# Fitting a nanobody to a cupin surface

How do you grip a surface where hydrophobic side chains, charges and exposed backbone lie side by side? Covering the greasy parts is attractive, but any polar group buried along the way needs a partner to replace its water. That is the problem posed by our target, a cupin from Glaciimonas sp. PCH181.

Here is the target sequence: MEREEFANILLNEGFAEGIVVDKESNGFLDSHVHPFEAKALILSGELSLRVGDTEQLYQPGQVFHLPANTLHSERYGSVGVSYLVGRK

And here is the starting nanobody: QVQLQESGGGLVQPGGSLRLSCAASGSIFSKLEMGWYRQPPGKQREWVATIFSNGRIFYADSVKGRFAISRDNAKNTVYLQMNDLKPEDTAVYYCNAANAYGESWGQGTQVTVSS

Predicted complex (target, then binder):
Amino acid sequence: MEREEFANILLNEGFAEGIVVDKESNGFLDSHVHPFEAKALILSGELSLRVGDTEQLYQPGQVFHLPANTLHSERYGSVGVSYLVGRK
Amino acid sequence: QVQLQESGGGLVQPGGSLRLSCAASGSIFSKLEMGWYRQPPGKQREWVATIFSNGRIFYADSVKGRFAISRDNAKNTVYLQMNDLKPEDTAVYYCNAANAYGESWGQGTQVTVSS
Repeated sequence: MEREEFANILLNEGFAEGIVVDKESNGFLDSHVHPFEAKALILSGELSLRVGDTEQLYQPGQVFHLPANTLHSERYGSVGVSYLVGRK
Repeated sequence: QVQLQESGGGLVQPGGSLRLSCAASGSIFSKLEMGWYRQPPGKQREWVATIFSNGRIFYADSVKGRFAISRDNAKNTVYLQMNDLKPEDTAVYYCNAANAYGESWGQGTQVTVSS
């Protein structure tokens, strides 16, 4: 998915304007929750997202979605990850 | 490129209050999503509070009801009012700013809650 298309999806679904998040190479963020919903487009690098017993790898052009209050953890690839995220 | 400078940290007794400030420069402040994070001793940095560019506010459960985030667009400043402080609130507190082109972090300010 291209960045402009994703930004239109964020707008149409009532997300705040997308912001860029950068994560360090080989990083890990342990299990946590957020009270906001998040939808994110991977711009570069890789992110592995674990929700419950399911872990999924996201690469550039792929979108992940986390409903509000969803317990998850994150691992970042060998070059880290950069993603554009909308939150509501 | 956004530059951030935190202030207001210090040593406080349990039950006390502190107000953190973060001045931002180098970007359109009203377009920034601003937030506070903290890193307790020996632990990973954790999210505390965020104020979106549209004014929506979210808190981590551990601080809800005790902390209040606010922004002053005229002063390009975000604040974190911390009330009813507890020993577990001891951490280095970091300001974060983000927009569609990137994010920036402050250098951090130490908050120590000790009897």

Numbering runs sequentially along each chain, without an antibody scheme. Every structure here is modelled, and every verdict on binding is a prediction from the modelled interface rather than a measurement.

At the start, the binder's Glu33 in CDR1 forms a salt bridge with target Arg87. Its Trp47, Phe52 and Phe58 gather around target Phe36, while CDR3 runs along target Ile19 to Asp22. We compare each mutant with the working design, the best so far.

## The CDR2 and CDR3 contacts

Consider binder phenylalanine 52 to leucine, which is predicted to improve binding. The CDR2 ring lay against target Ala16, Phe36 and Arg87; leucine keeps Ala16 and Arg87 and gives up Phe36. Binder Asn54 settles onto Ala16, while framework Gln44 loses its contacts with target Leu29 and Asp30. Perhaps a smaller hydrophobic group lets the loop sit more comfortably. This becomes the working design.

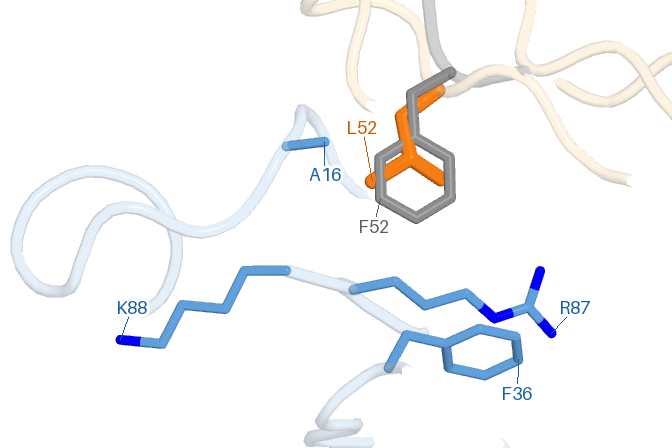
Phenylalanine 52 to leucine near target Ala16, Phe36, Arg87 and Lys88, with the old side chain gray, the new one orange and the target blue. Each close-up shows one of several predicted models, with close polar atoms joined by dashes; only those that persist from model to model count as bonds in the text.

As far as predicted binding goes, combining leucine 52 to threonine, serine 53 to histidine and phenylalanine 58 to aspartate is severely detrimental. The model cannot place this mutant with confidence. Two hydrophobic CDR2 contacts are replaced by small polar groups, a plausible cause, but we cannot divide the blame.

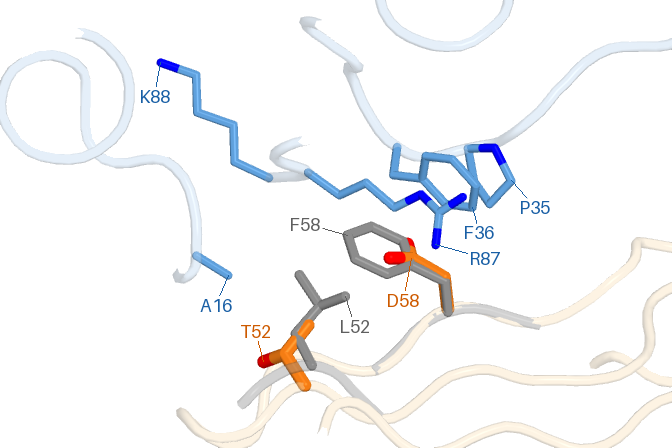
Leucine 52 to threonine and phenylalanine 58 to aspartate, laid onto the earlier pose beside target Ala16, Pro35, Phe36, Arg87 and Lys88.

I'd call asparagine 99 to leucine a loser for predicted binding. Either residue at this CDR3 position makes a backbone-to-backbone hydrogen bond with target Val20. Elsewhere, binder Gln44 regains its bond to Asp30 and Asn54 leaves Ala16. These shifts offer no clear explanation, and we keep asparagine.

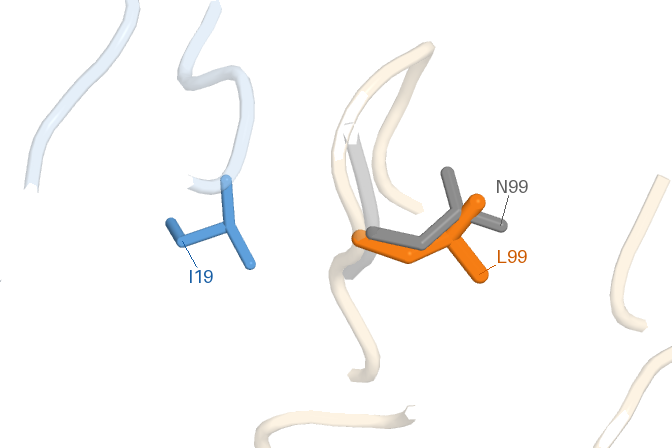
Asparagine 99 to leucine beside target Ile19.

Once leucine 52 to tyrosine, alanine 98 to glycine and glycine 102 to leucine are introduced, the predicted interaction weakens drastically. There is no reliable pose to inspect. Tyrosine restores bulk at 52, glycine removes the methyl group that rested on target Ile19, and leucine may restrict CDR3. Any of these could contribute.

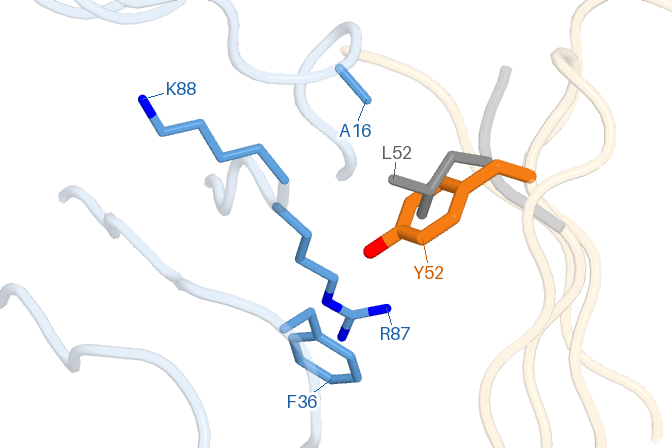
Leucine 52 to tyrosine near target Ala16, Phe36, Arg87 and Lys88.

The binder bearing alanine 100 to arginine outperforms the working design in the prediction. Its CDR3 backbone bonds to target Arg3 just as before, and binder Asn54 loses its touch on Ala16. Arginine shows no new steady contact, so the gain is unexplained, but we carry it forward.

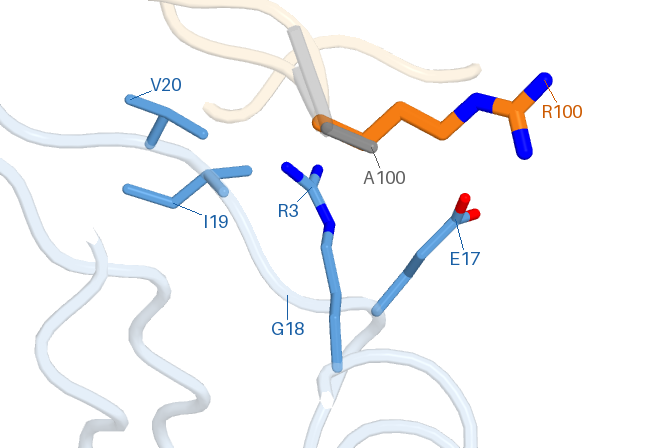
Alanine 100 to arginine near target Arg3, Glu17, Gly18, Ile19 and Val20.

## The CDR2 strand beside target Pro35

Consider phenylalanine 58 to tyrosine, which is expected to leave binding about the same. The ring still lies against target Pro35, Phe36 and Lys88, and the residue adds a hydrogen bond to the Lys88 backbone. That bond may only repay the cost of taking the hydroxyl out of water. Phenylalanine stays.

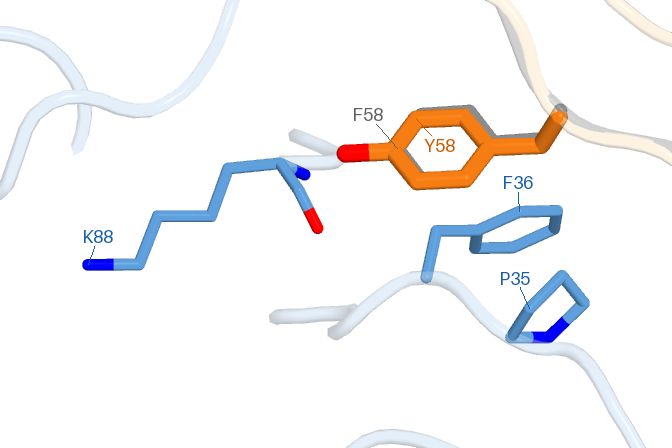
Phenylalanine 58 to tyrosine beside target Pro35, Phe36 and Lys88.

For predicted binding, tyrosine 59 to threonine is neutral. Both residues merely graze target Pro35, so removing the ring probably costs the interface little. The working design is unchanged.

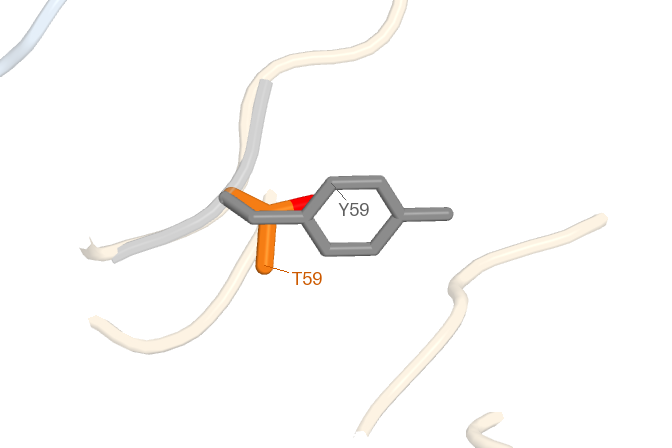
Tyrosine 59 to threonine, with no target residue close enough to draw.

I'd call phenylalanine 58 to glutamate a heavy loser in the prediction. Glutamate still reaches target Pro35 and Phe36 but loses Lys88, and binder Arg56 picking up that lysine does not compensate. You might expect an acid to pair with lysine, yet no salt bridge forms. Most likely we have put a charge on a patch that prefers a ring.

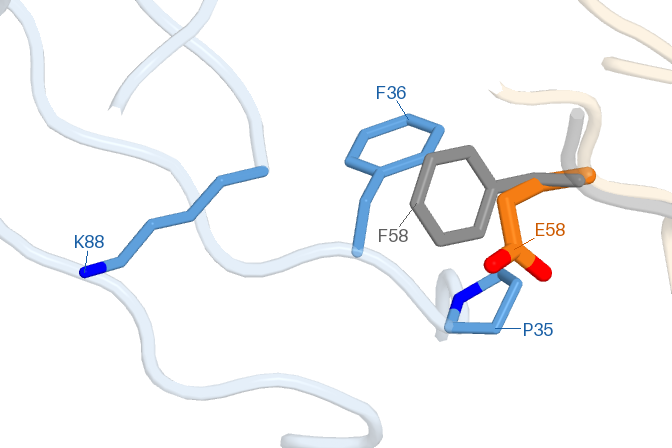
Phenylalanine 58 to glutamate beside target Pro35, Phe36 and Lys88.

Once tyrosine 59 to phenylalanine is introduced, the modelled interaction persists essentially unaltered. Contact with target Pro35 remains marginal. Neither the hydroxyl nor, as threonine suggests, the ring seems important here, and we keep tyrosine.

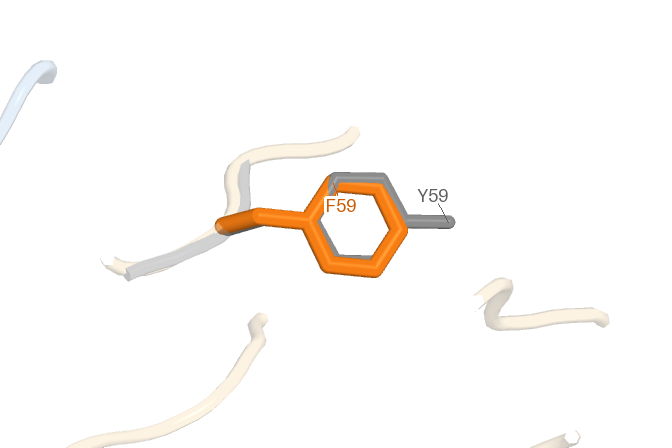
Tyrosine 59 to phenylalanine, with no target residue near enough to show.

## CDR1 and the neighbouring loops

The binder bearing glutamate 33 to tyrosine, asparagine 54 to phenylalanine and glycine 102 to phenylalanine falls far below the working design in predicted binding. Tyr33 covers target Ala16 and Ile19 and bonds to the Glu17 backbone, but the salt bridge to Arg87 is gone. Binder Leu52 also loses Ala16 and Arg87. Phe54 finds no steady contact, and Phe102 only brushes target Val20. I suspect the lost charge pair, though this mutant cannot isolate it.

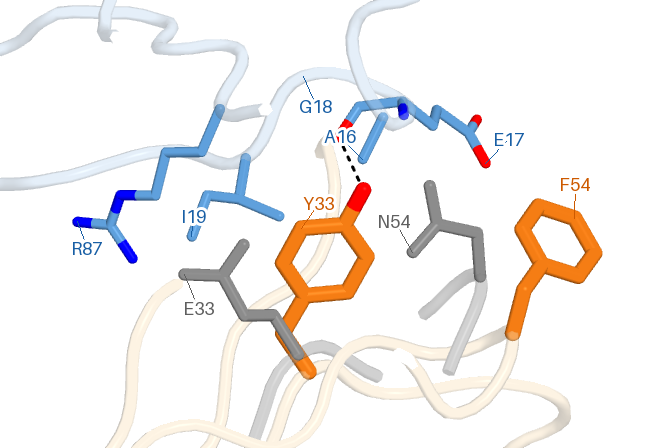
Glutamate 33 to tyrosine and asparagine 54 to phenylalanine near target Ala16, Glu17, Gly18, Ile19 and Arg87.

Consider glutamate 33 to phenylalanine, which is predicted to worsen binding sharply. The ring keeps target Ile19 and adds Ala16 and Glu17, yet it cannot form a salt bridge with Arg87. With only one substitution, the inference is firmer: extra packing does not seem to replace that charge pair. Glu33 stays.

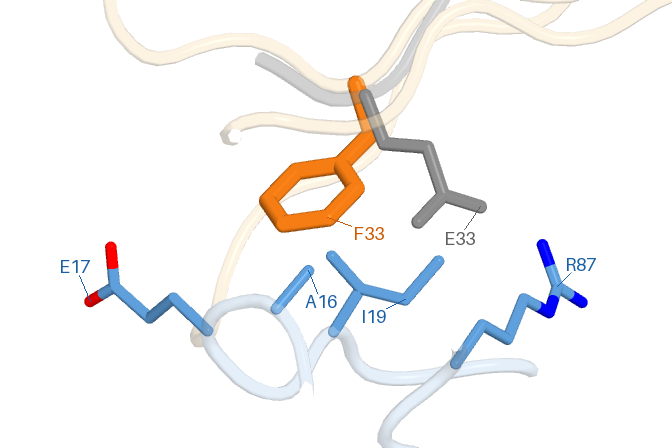
Glutamate 33 to phenylalanine near target Ala16, Glu17, Ile19 and Arg87.

As far as predicted binding goes, combining methionine 34 to leucine, serine 53 to threonine and phenylalanine 58 to tyrosine is beneficial. Position 34 has no steady target contact either way. Where serine only skimmed target Ala16 and Glu17, Thr53 bonds to the Glu17 backbone, and Tyr58 again bonds to the Lys88 backbone. Binder Glu33 now also packs against Arg87, and Asn54 returns to Ala16. Tyr58 alone was neutral, so the gain probably needs one or both companions. All three enter the working design.

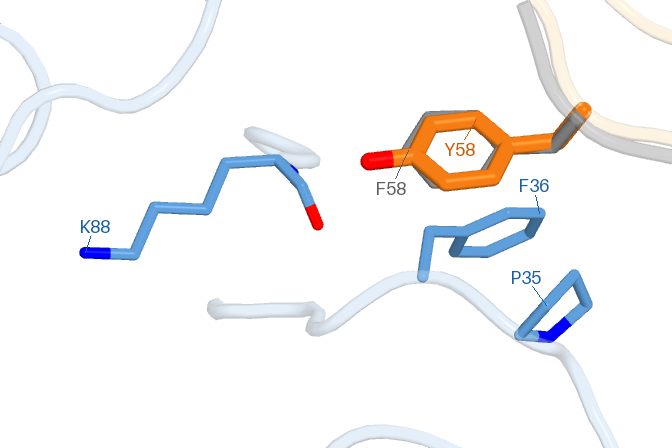
Phenylalanine 58 to tyrosine in the triple mutant, beside target Pro35, Phe36 and Lys88.

I'd call asparagine 54 to serine, tyrosine 58 to glutamate and tyrosine 59 to tryptophan, taken together, a major loser for predicted binding. No dependable pose emerges. Glutamate at 58 was damaging by itself, making it the leading suspect, though shortening the residue on target Ala16 or enlarging 59 may also matter.

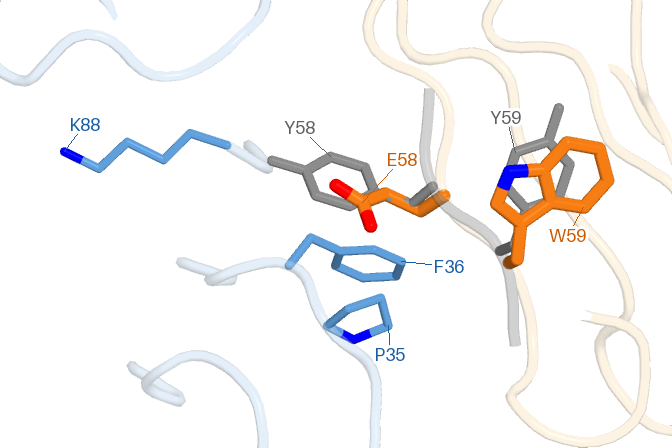
Tyrosine 58 to glutamate and tyrosine 59 to tryptophan near target Pro35, Phe36 and Lys88.

## Around the target's Val20 strand

Once tyrosine 101 to phenylalanine is introduced, the computed interaction is much as before. This CDR3 residue hardly reaches target Val20 with or without its hydroxyl, which therefore seems dispensable. We retain tyrosine.

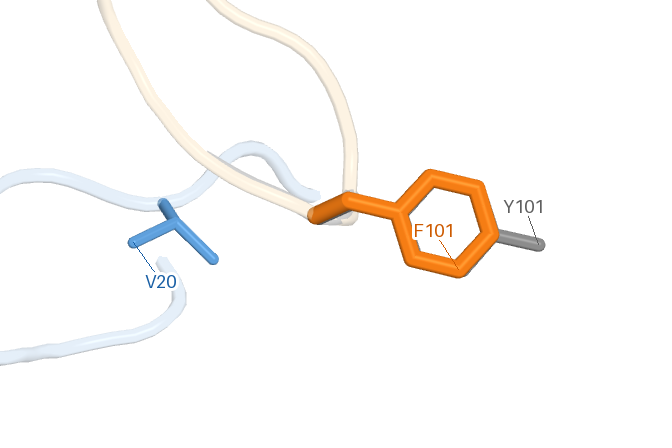
Tyrosine 101 to phenylalanine beside target Val20.

The binder bearing glutamate 33 to proline, tyrosine 58 to tryptophan and tyrosine 101 to glutamate is predicted to underperform the working design by a wide margin. Proline forfeits the salt bridge and scarcely meets target Ile19 or Arg87. Trp58 keeps its packing and reaches Arg87, but loses the Lys88 backbone bond, while Glu101 stays peripheral. Binder Leu52 and Thr53 lose their contacts too. This fits a need for Glu33, without telling us how tryptophan would fare alone.

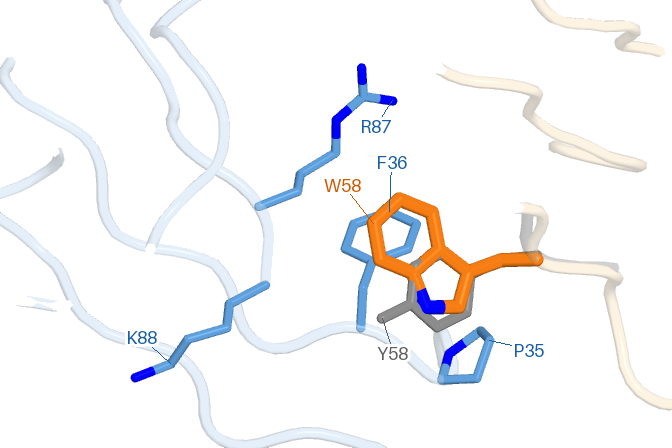
Tyrosine 58 to tryptophan beside target Pro35, Phe36, Arg87 and Lys88.

Consider asparagine 99 to histidine, which leaves predicted binding about where it was. The backbone bond to target Val20 survives, as it did with leucine. Since histidine is tolerated and leucine was worse, this position may prefer a polar side chain. Asparagine stays.

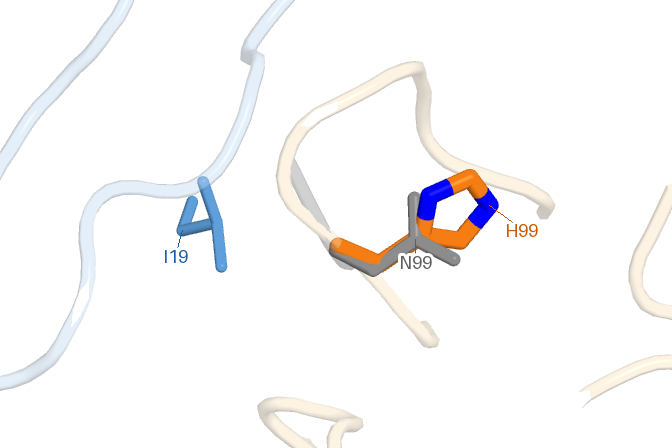
Asparagine 99 to histidine beside target Ile19.

## What this surface asks for

The best design carries five substitutions: methionine 34 to leucine, phenylalanine 52 to leucine, serine 53 to threonine, phenylalanine 58 to tyrosine and alanine 100 to arginine. Its interface is modelled with confidence, and it is predicted to bind far better than the start.

Here is its sequence: QVQLQESGGGLVQPGGSLRLSCAASGSIFSKLELGWYRQPPGKQREWVATILTNGRIYYADSVKGRFAISRDNAKNTVYLQMNDLKPEDTAVYYCNAANRYGESWGQGTQVTVSS

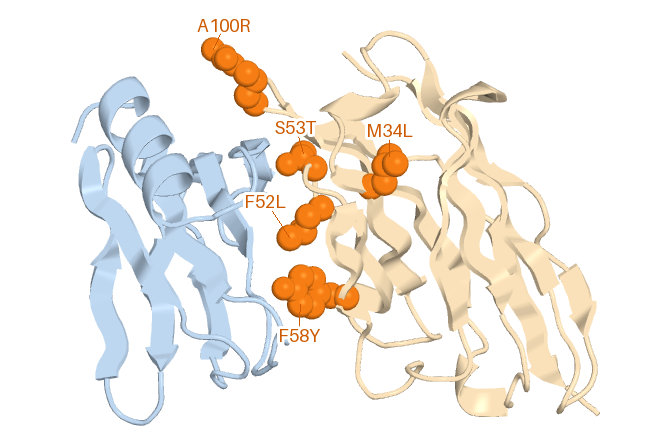
The final complex, with the target pale blue, the binder pale orange and the side chains that differ from the start as orange spheres.

The predictions favor a binder with glutamate at 33 to pair with target Arg87, leucine at 52 against Ala16 and Arg87, and phenylalanine or tyrosine at 58 over Pro35, Phe36 and Lys88. Thr53 adds a bond to the target's Glu17 backbone, though its benefit is seen only alongside Leu34 and Tyr58. Framework Trp47 and Gln44 and CDR3 Glu103 also contact the target, but their alternatives are untested.

Elsewhere in CDR3, the models favor keeping Ala98 on target Ile19, a polar residue at 99 with its backbone bonded to Val20, and arginine at 100. Binder positions 59 and 101 tolerate the single substitutions tried. Above all, the predictions argue against putting an acid at 58 or trading the charge at 33 for more hydrophobic contact.